# Nanobody loops against Hypoxic response protein 1

The site on this archaeal Hypoxic response protein 1 mixes oily helical side chains with arginines and glutamate. The chemical problem for a binder is to shield the nonpolar surface from water without stranding the charges beside it. All structures and binding outcomes here are computed predictions, and none comes from an experiment.

Target sequence: MQSVKISEVMTKKVLTVDPATSLGETARKMYENRIGCLVVVEENRCVGIITERDFVRLFYQRIDPDSRVGEYMTKPAVTVSEDASVNEARNIMETHSIRHLPVVDRRGSLVGVVSIRDIFERVITLI

Starting nanobody sequence: QVQLVESGGGLVQPGRSLRLSCAASGYLSSFFTQAWYRQAPGKQRELVASINSGGITNYADSVKGRFTISRDNGKNTVYLQMNSLKPEDTAVYYCNVKLVDYWGQGTQVTVSS

The predicted pose of the binder on its target:
């Protein structure tokens, strides 16, 4: 397996919201920016993540869109170091049954996000 | 794109065996967890067996001791050996690369006297 680092495949321009942001506003941001995942940040630290898949569940459950994203986000966020390999990220995603990982630096500051699709497309390309 | 092709399904009598095969493209077959699912008429698709990149397997309770998942990395193929088949095993069986949602077209297994 290639020793491809997560920093080589991650999305670096990460849109975020804070935990007090409503679910409705969060969904609007995701829709308008054509993104499937939003990282929830408090004081420059990743505190959670929310995805389109979560919104399918929230819609099914009839959760009030005025509710705070911090109440319904996946927390604590499972993250990966920017220096980690694609193998390490795959293991984390499989262990936690998740498809997106916030990427952090040594200080825990958000520097990107990586998806299982990003890893998959890179692995196929290397073949 | 990754292509998954199932084979080995058919009609068999109770107590008999079948071996399903799932051929996947290239190096990818061992990187991600691969799994067999099945869907019986009127039921939701259920996990039958999985094998991860390290060769660790997992099985549904209903098939433990009867079914065995294995992988041949040289042939990029994942197998499901199904022994002691019962009518309740009748379903369409799908192979899948977990997390990336690549699925085969499925192969019918019918266990009937």
């Amino acid at each position: 397996m290639q020793s491809v680092k997560i920093s080589e495949v991650m999305t670096k321009k990460v849109l975020t919201v804070d935990p007090a942001t409503s679910l409705g506003e969060t969904a609007r941001k995701m829709y308008e920016n054509r993104i499937g995942c939003l990282v929830v940040v408090e004081e420059n630290r990743c505190v959670g993540i929310i995805t389109e898949r979560d919104f399918v569940r929230l819609f099914y459950q009839r959760i009030d869109p005025d509710s705070r994203v911090g109440e319904y986000m996946t927390k604590p966020a499972v993250t990966v170091s920017e220096d980690a390999s694609v193998n390490e990220a795959r293991n984390i995603m499989e262990t936690h049954s998740i498809r997106h990982l916030p990427v952090v630096d040594r200080r825990g500051s958000l520097v990107g996000v990586v998806s299982i699709r990003d890893i998959f497309e890179r692995v196929i390309t290397l073949i | 794109q990754v292509q998954l092709v199932e084979s080995g399904g058919g009609l068999v009598q109770p107590g008999r065996s079948l071996r399903l095969s799932c051929a996947a493209s290239g190096y990818l077959s061992s990187f991600f967890t691969q799994a067999w699912y099945r869907q019986a008429p009127g039921k939701q698709r259920e996990l039958v067996a999985s094998i991860n990149s390290g060769g660790i397997t997992n099985y549904a309770d209903s098939v433990k001791g009867r079914f065995t998942i294995s992988r041949d990395n040289g042939k990029n193929t994942v197998y499901l050996q199904m022994n002691s088949l019962k009518p309740e095993d009748t379903a369409v069986y799908y192979c899948n690369v977990k997390l990336v949602d690549y699925w085969g077209q499925g192969t019918q297994v019918t266990v009937s006297s």

Residues are numbered sequentially along each chain, not by an antibody scheme. Every mutation is made in the binder, and each design is built from and compared with the best one so far, called the reference. The first reference is the starting nanobody, which has no reliably predicted position on the target.

## The three binding loops

The first design has methionine in place of Phe32 and isoleucine in place of Thr33 in CDR1, with serine in place of Asp101 in CDR3. None of the old residues has an assignable contact. This binder is predicted to underperform the reference. Its placement remains uncertain, and the three mutations cannot be judged separately.

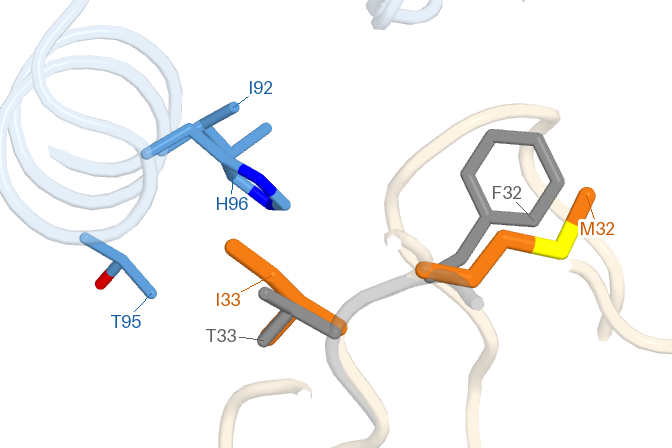
Methionine in place of Phe32 and isoleucine in place of Thr33 near target Ile92, Thr95 and His96, with the old binder laid onto the new pose; old side chains are gray, new ones orange and target residues blue. Each close-up shows one of several predicted models, with close polar atoms joined by dashes; the text goes by what most predictions agree on, which may be fewer bonds.

Next comes valine in place of Leu28, a CDR1 residue with no established partner. For this variant, the predicted affinity declines. Valine is shorter and branches closer to the backbone, but without a dependable pose neither property can be tied to a contact.

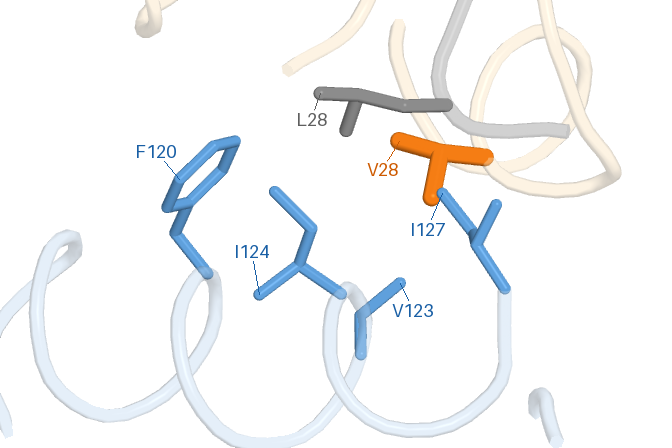
Valine in place of Leu28, with target Phe120, Val123, Ile124 and Ile127.

Isoleucine in place of the same Leu28 keeps the volume and moves the branch. It weakens the modelled binding, and the pose is still unresolved. Early branching, shared with valine, may suit this loop poorly, though no contact supports that inference.

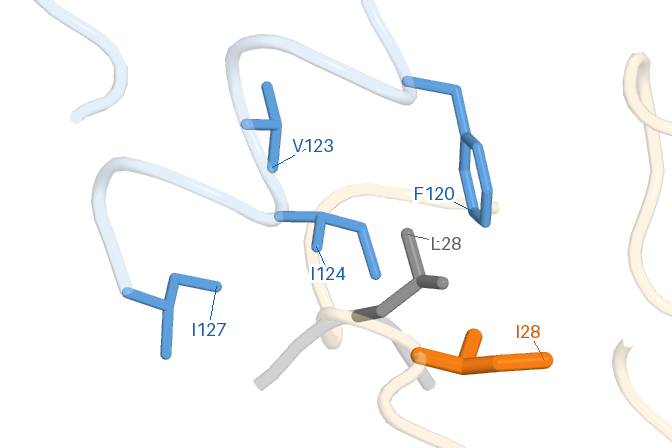
Isoleucine in place of Leu28, with target Phe120, Val123, Ile124 and Ile127.

One design spans all three loops: threonine in place of Tyr27, glycine in place of Ser53 and arginine in place of Leu99, none of which has a known partner yet. The binder is expected to fall short of the reference. No trustworthy arrangement emerges to show which mutation matters.

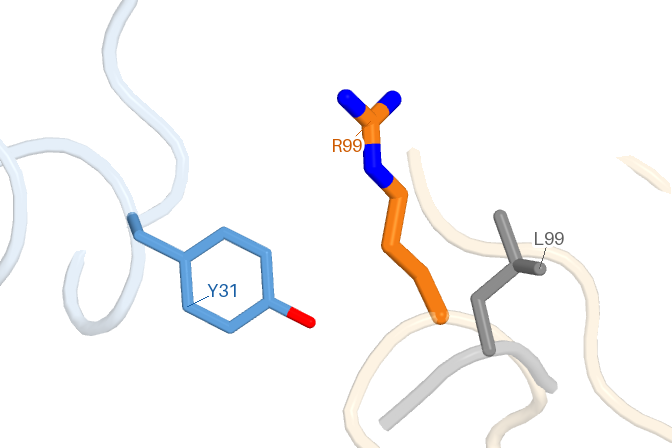
Arginine in place of Leu99 near target Tyr31, with the old binder laid onto the new pose.

Valine in place of Ser29 swaps a small polar CDR1 residue, also without assigned contacts, for a nonpolar one. The predicted affinity improves, and this design becomes the reference. The complex now has a defined pose, yet Val29 makes no consistent contact with the target. It may act indirectly, by shaping the loop.

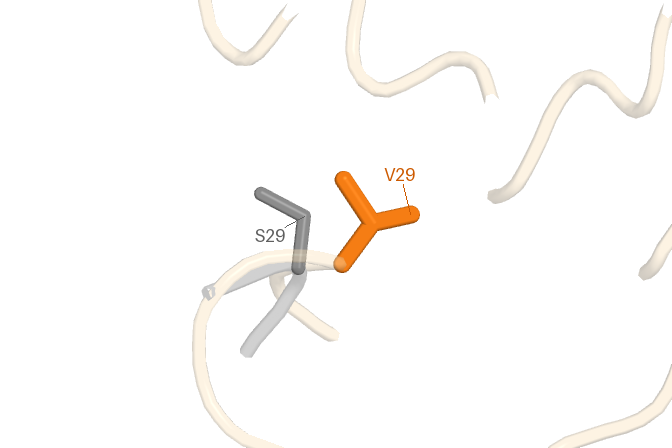
Valine in place of Ser29, with no target residue close enough to draw.

## CDR3 and the flanks of CDR1

The next design has serine in place of Thr33, glutamine in place of Leu99 and glutamate in place of Asp101. In the reference, Thr33 hydrogen-bonds to target Glu94 through both side chain and backbone. Leu99 lies against the target's Glu94, Ser97, Arg99 and Ile116, with a backbone hydrogen bond to that arginine. Asp101 forms salt bridges with target Arg53 and Arg99.

Together, the mutations weaken predicted binding. The pose becomes unreliable. Two of the swaps are conservative, but all three touch interacting positions, so none can be singled out.

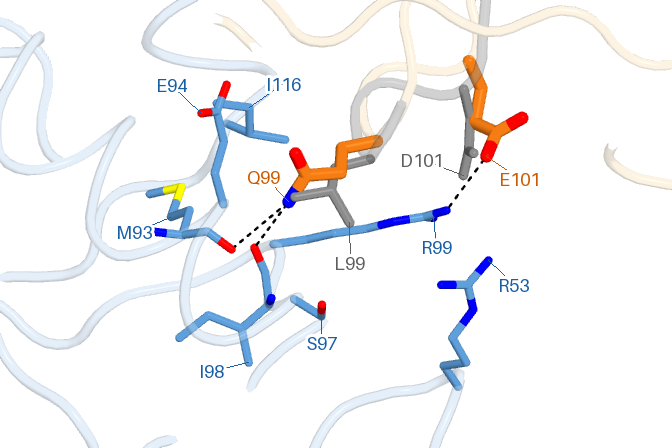
Glutamine in place of Leu99 and glutamate in place of Asp101, with target residues including Arg53, Glu94, Arg99 and Ile116.

Another combination puts lysine in place of Gly26, asparagine in place of Leu28 and leucine in place of Tyr102. The old residues respectively graze target Ile124, rest on target Ile127 and press against target Phe120. The binder is predicted to roughly match the reference, which is retained.

Asn28 still meets target Ile127, while Lys26 and Leu102 have no lasting contacts. Binder Tyr27 shifts from target Phe120 to Ile124, binder Phe31 gains target Val86 and Ile119, and binder Phe32 loses target Ile119 and Val123. These gains and losses may cancel.

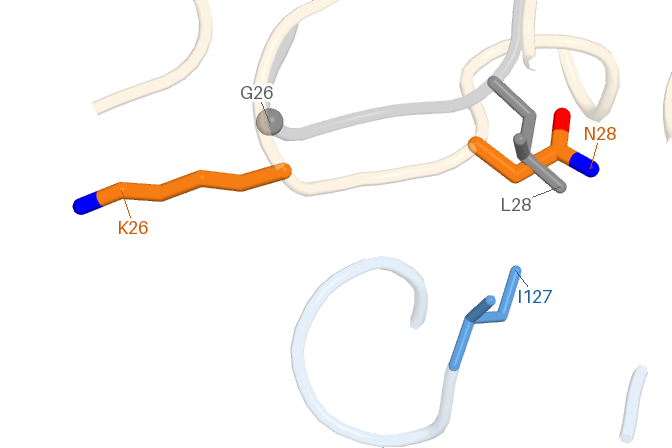
Asparagine in place of Leu28 and lysine in place of Gly26, with target Ile127.

Alanine in place of Lys98 trims a CDR3 side chain that has no regular contact with the target. The computed affinity declines. Ala98 makes no steady contact either, but the salt bridge from binder Asp101 to target Arg53 disappears. The lysine may help position its neighbours in the loop.

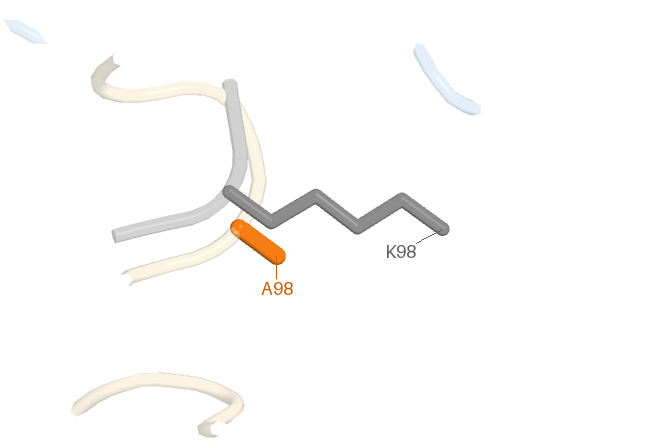
Alanine in place of Lys98, with no target residue close enough to draw.

Arginine in place of Leu99 now appears alone, at the position nestled among target Glu94, Ser97, Arg99 and Ile116. It greatly weakens predicted binding, and no credible pose remains. Although a glutamate is nearby, this spot probably favors a compact nonpolar side chain over a long charged one.

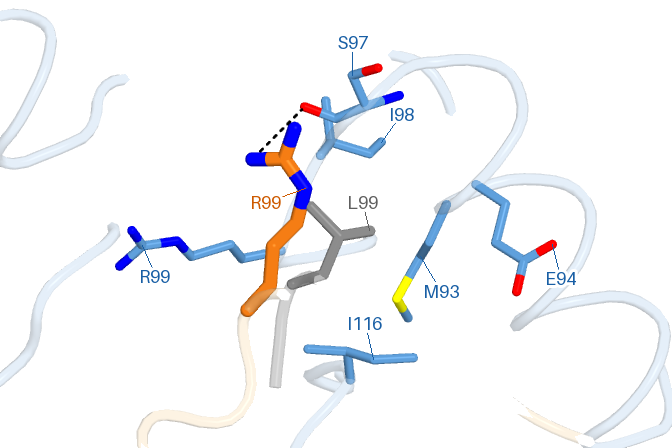
Arginine in place of Leu99, with target residues including Met93, Glu94, Ser97, Arg99 and Ile116.

Proline in place of Val100 alters the adjacent residue, which covers target Ile116 and Phe120 and makes a backbone hydrogen bond to target Arg117. This binder is predicted to underperform the reference by a wide margin. Its position on the target becomes uncertain. Proline has no backbone NH and restricts the chain, so it plausibly disrupts the local hydrogen bonding and loop shape.

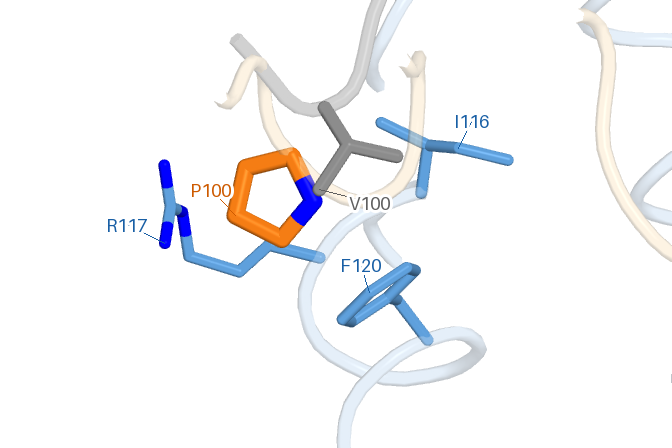
Proline in place of Val100, with the variant laid onto the earlier design's pose beside target Ile116, Arg117 and Phe120.

A further design has lysine in place of Phe31, isoleucine in place of Leu99 and histidine in place of Tyr102. Phe31 touches target Met1 and Val123, with a backbone hydrogen bond to target Arg90. Leu99 occupies its niche by target Glu94 and Ile116, and Tyr102 meets target Phe120. The expected affinity declines steeply, and the complex loses its definition. Added polarity at two aromatic positions and altered branching at the third could each contribute.

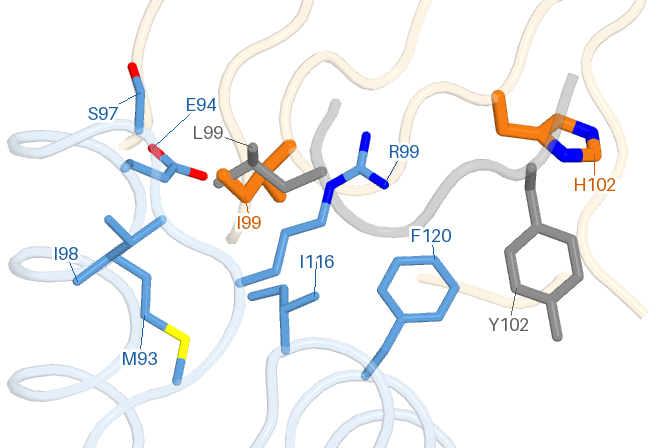
Isoleucine in place of Leu99 and histidine in place of Tyr102, with target residues including Glu94, Arg99, Ile116 and Phe120.

Glutamine in place of Leu99, this time alone, puts a neutral amide where leucine contacts target Glu94, Ser97, Arg99 and Ile116. It sharply weakens modelled binding and leaves no dependable pose. Since glutamine is uncharged, repulsion cannot explain both this result and the one with arginine. Losing leucine's nonpolar shape is the likelier common cause.

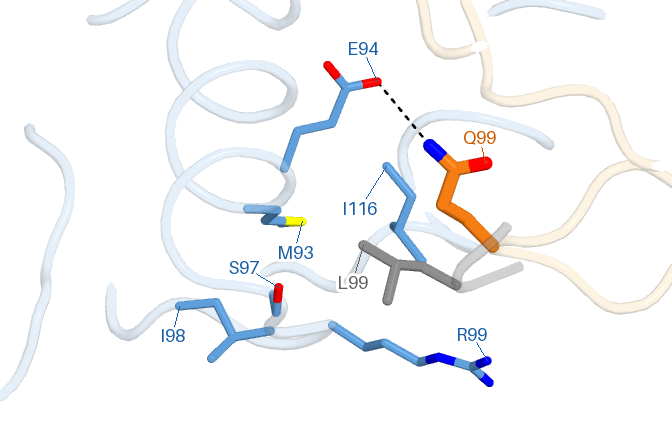
Glutamine in place of Leu99, with target residues including Met93, Glu94, Ser97, Arg99 and Ile116.

## CDR1, CDR2 and the target's chain ends

Glutamine in place of Tyr27 removes a CDR1 ring that rests on target Phe120. The binder is predicted to perform about as well as the reference, which stays unchanged. Gln27 reaches target Ile127, binder Val2 gains target Ile124, and binder Leu28 gains target Met1 and Val123, while binder Val97 leaves target Phe120. The ring seems dispensable, perhaps because other residues compensate.

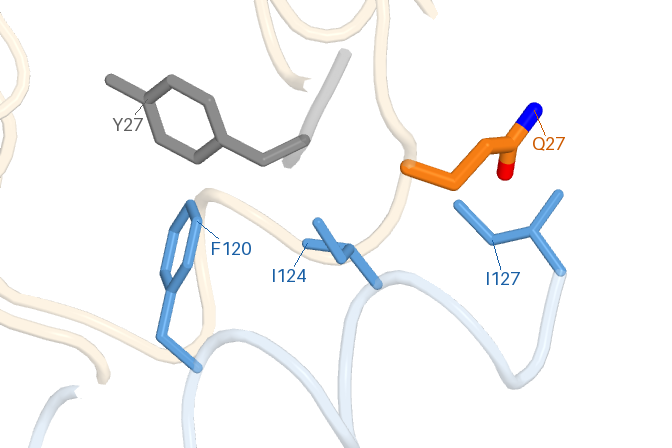
Glutamine in place of Tyr27, with target Phe120, Ile124 and Ile127.

The next design combines lysine in place of Tyr27, tyrosine in place of Leu28 and leucine in place of Tyr102. Both old tyrosines contact target Phe120, and Leu28 contacts target Ile127. The predicted affinity improves, and all three mutations pass into the new reference.

Tyr28 spreads across target Met1, Val123 and Leu126, whereas Lys27 only brushes target Ile124 and Leu102 only brushes target Phe120. Binder Val2, Phe31 and Phe32 gain target Ile124, Val86 and Ile116 respectively, while binder Val97, Leu99 and Val100 lose packing against target Phe120, Arg99 and Ile116. A broad ring suits the nonpolar patch where the target's ends meet, but the gain belongs to the combination.

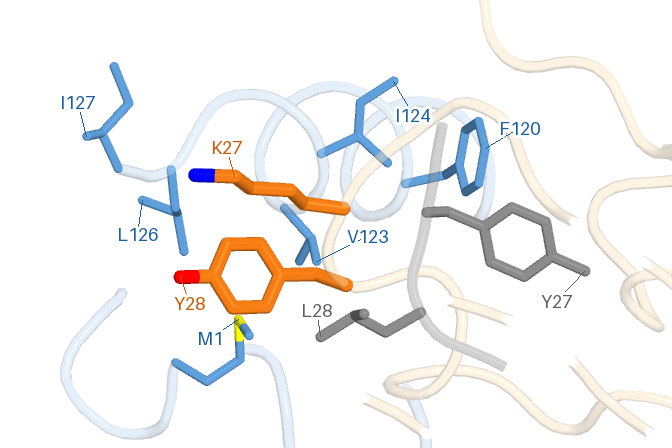
Tyrosine in place of Leu28 and lysine in place of Tyr27, with target Met1, Phe120, Val123, Ile124, Leu126 and Ile127.

Leucine in place of Phe31 changes a residue that now touches target Met1, Val86, Asn87, Arg90, Ile119 and Val123. It weakens predicted binding. Leu31 keeps only the contact with target Met1 and the backbone hydrogen bond to target Arg90. Binder Leu99 also loses target Met93, and new contacts from binder Val29, Val97 and Val100 do not make up the difference. The pocket apparently needs the ring's breadth as well as its oiliness.

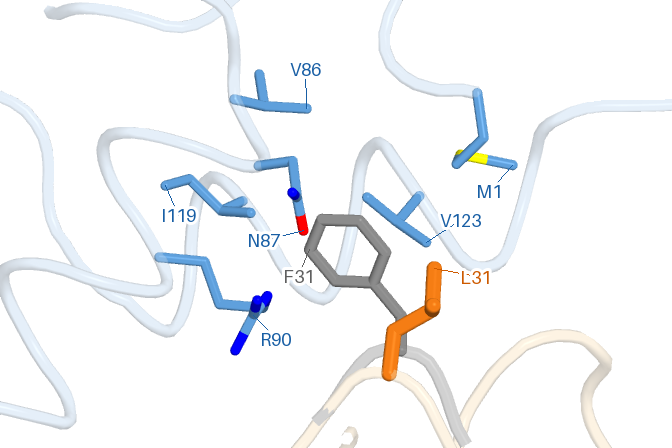
Leucine in place of Phe31, with target Met1, Val86, Asn87, Arg90, Ile119 and Val123.

Aspartate in place of Gly54 adds a charge in CDR2, where the glycine has no persistent partner. This binder is predicted to outbind the reference and replaces it. Asp54 has no persistent partner either, but binder Tyr28 gains a hydrogen bond to the backbone of target Ile127, and binder Leu99 again packs against target Arg99. Attraction to an arginine-rich surface is possible, though no direct contact explains the gain.

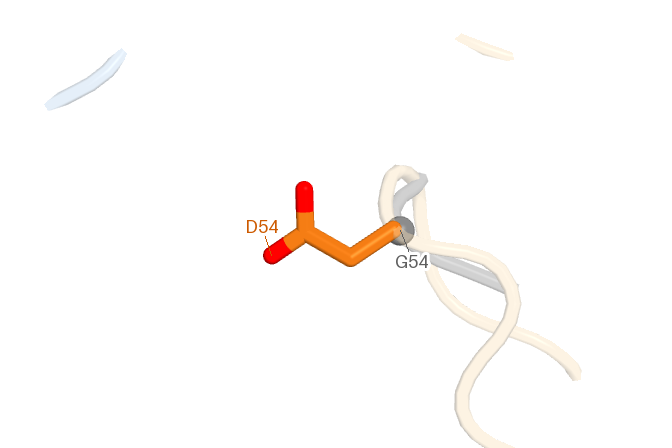
Aspartate in place of Gly54, with no target residue close enough to draw.

Proline in place of Tyr28 removes the ring that covers target Met1, Val123 and Leu126 and hydrogen-bonds to the backbone of target Ile127. The computed affinity declines severely. Pro28 merely skims target Ile124. Binder Phe31 and Phe32 both lose target Val123, and binder Val2 loses target Ile124, despite a new salt bridge from binder Lys27 to target Glu121 and a contact from binder Phe31 to target Ile119. Lost coverage and a constrained backbone probably both contribute.

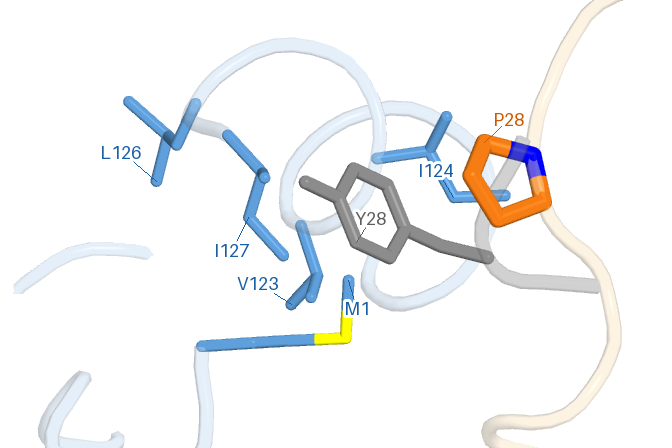
Proline in place of Tyr28, with target Met1, Val123, Ile124, Leu126 and Ile127.

## The whole interface

The best design carries Lys27, Tyr28, Val29, Asp54 and Leu102. It is predicted to bind far better than the starting nanobody, with moderate confidence in the modelled interface.

Final nanobody sequence: QVQLVESGGGLVQPGRSLRLSCAASGKYVSFFTQAWYRQAPGKQRELVASINSDGITNYADSVKGRFTISRDNGKNTVYLQMNSLKPEDTAVYYCNVKLVDLWGQGTQVTVSS

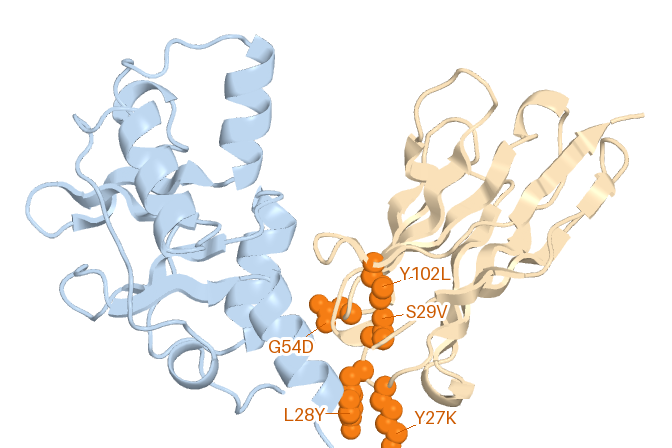
The final complex, with the target in pale blue, the binder in pale orange and the side chains that differ from the start as orange spheres.

The predictions favor broad aromatic coverage from CDR1. Binder Tyr28 covers target Met1, Val123 and Leu126, Phe31 fills the pocket by target Val86, Asn87 and Arg90, and Phe32 lies on target Arg90, Ile116, Ile119, Phe120 and Val123. Framework Val2 adds nonpolar contact with target Phe120 and Ile124. Binder Thr33 and Ser53 supply small hydrogen-bonding groups for target Glu94 and Arg90 respectively, although neither they nor Phe32 are varied alone.

In CDR3, the predictions favor leucine at binder position 99, against target Met93 and Ile116, and valine at 100, against target Phe120, with their backbones bonding to target Arg99 and Arg117. They also favor keeping binder Val29, Asp54 and Lys98, which seem to act indirectly, while position 27 tolerates polar side chains. They weigh against arginine or glutamine at binder position 99, proline at 28 or 100, and shrinking the ring at 31 to leucine.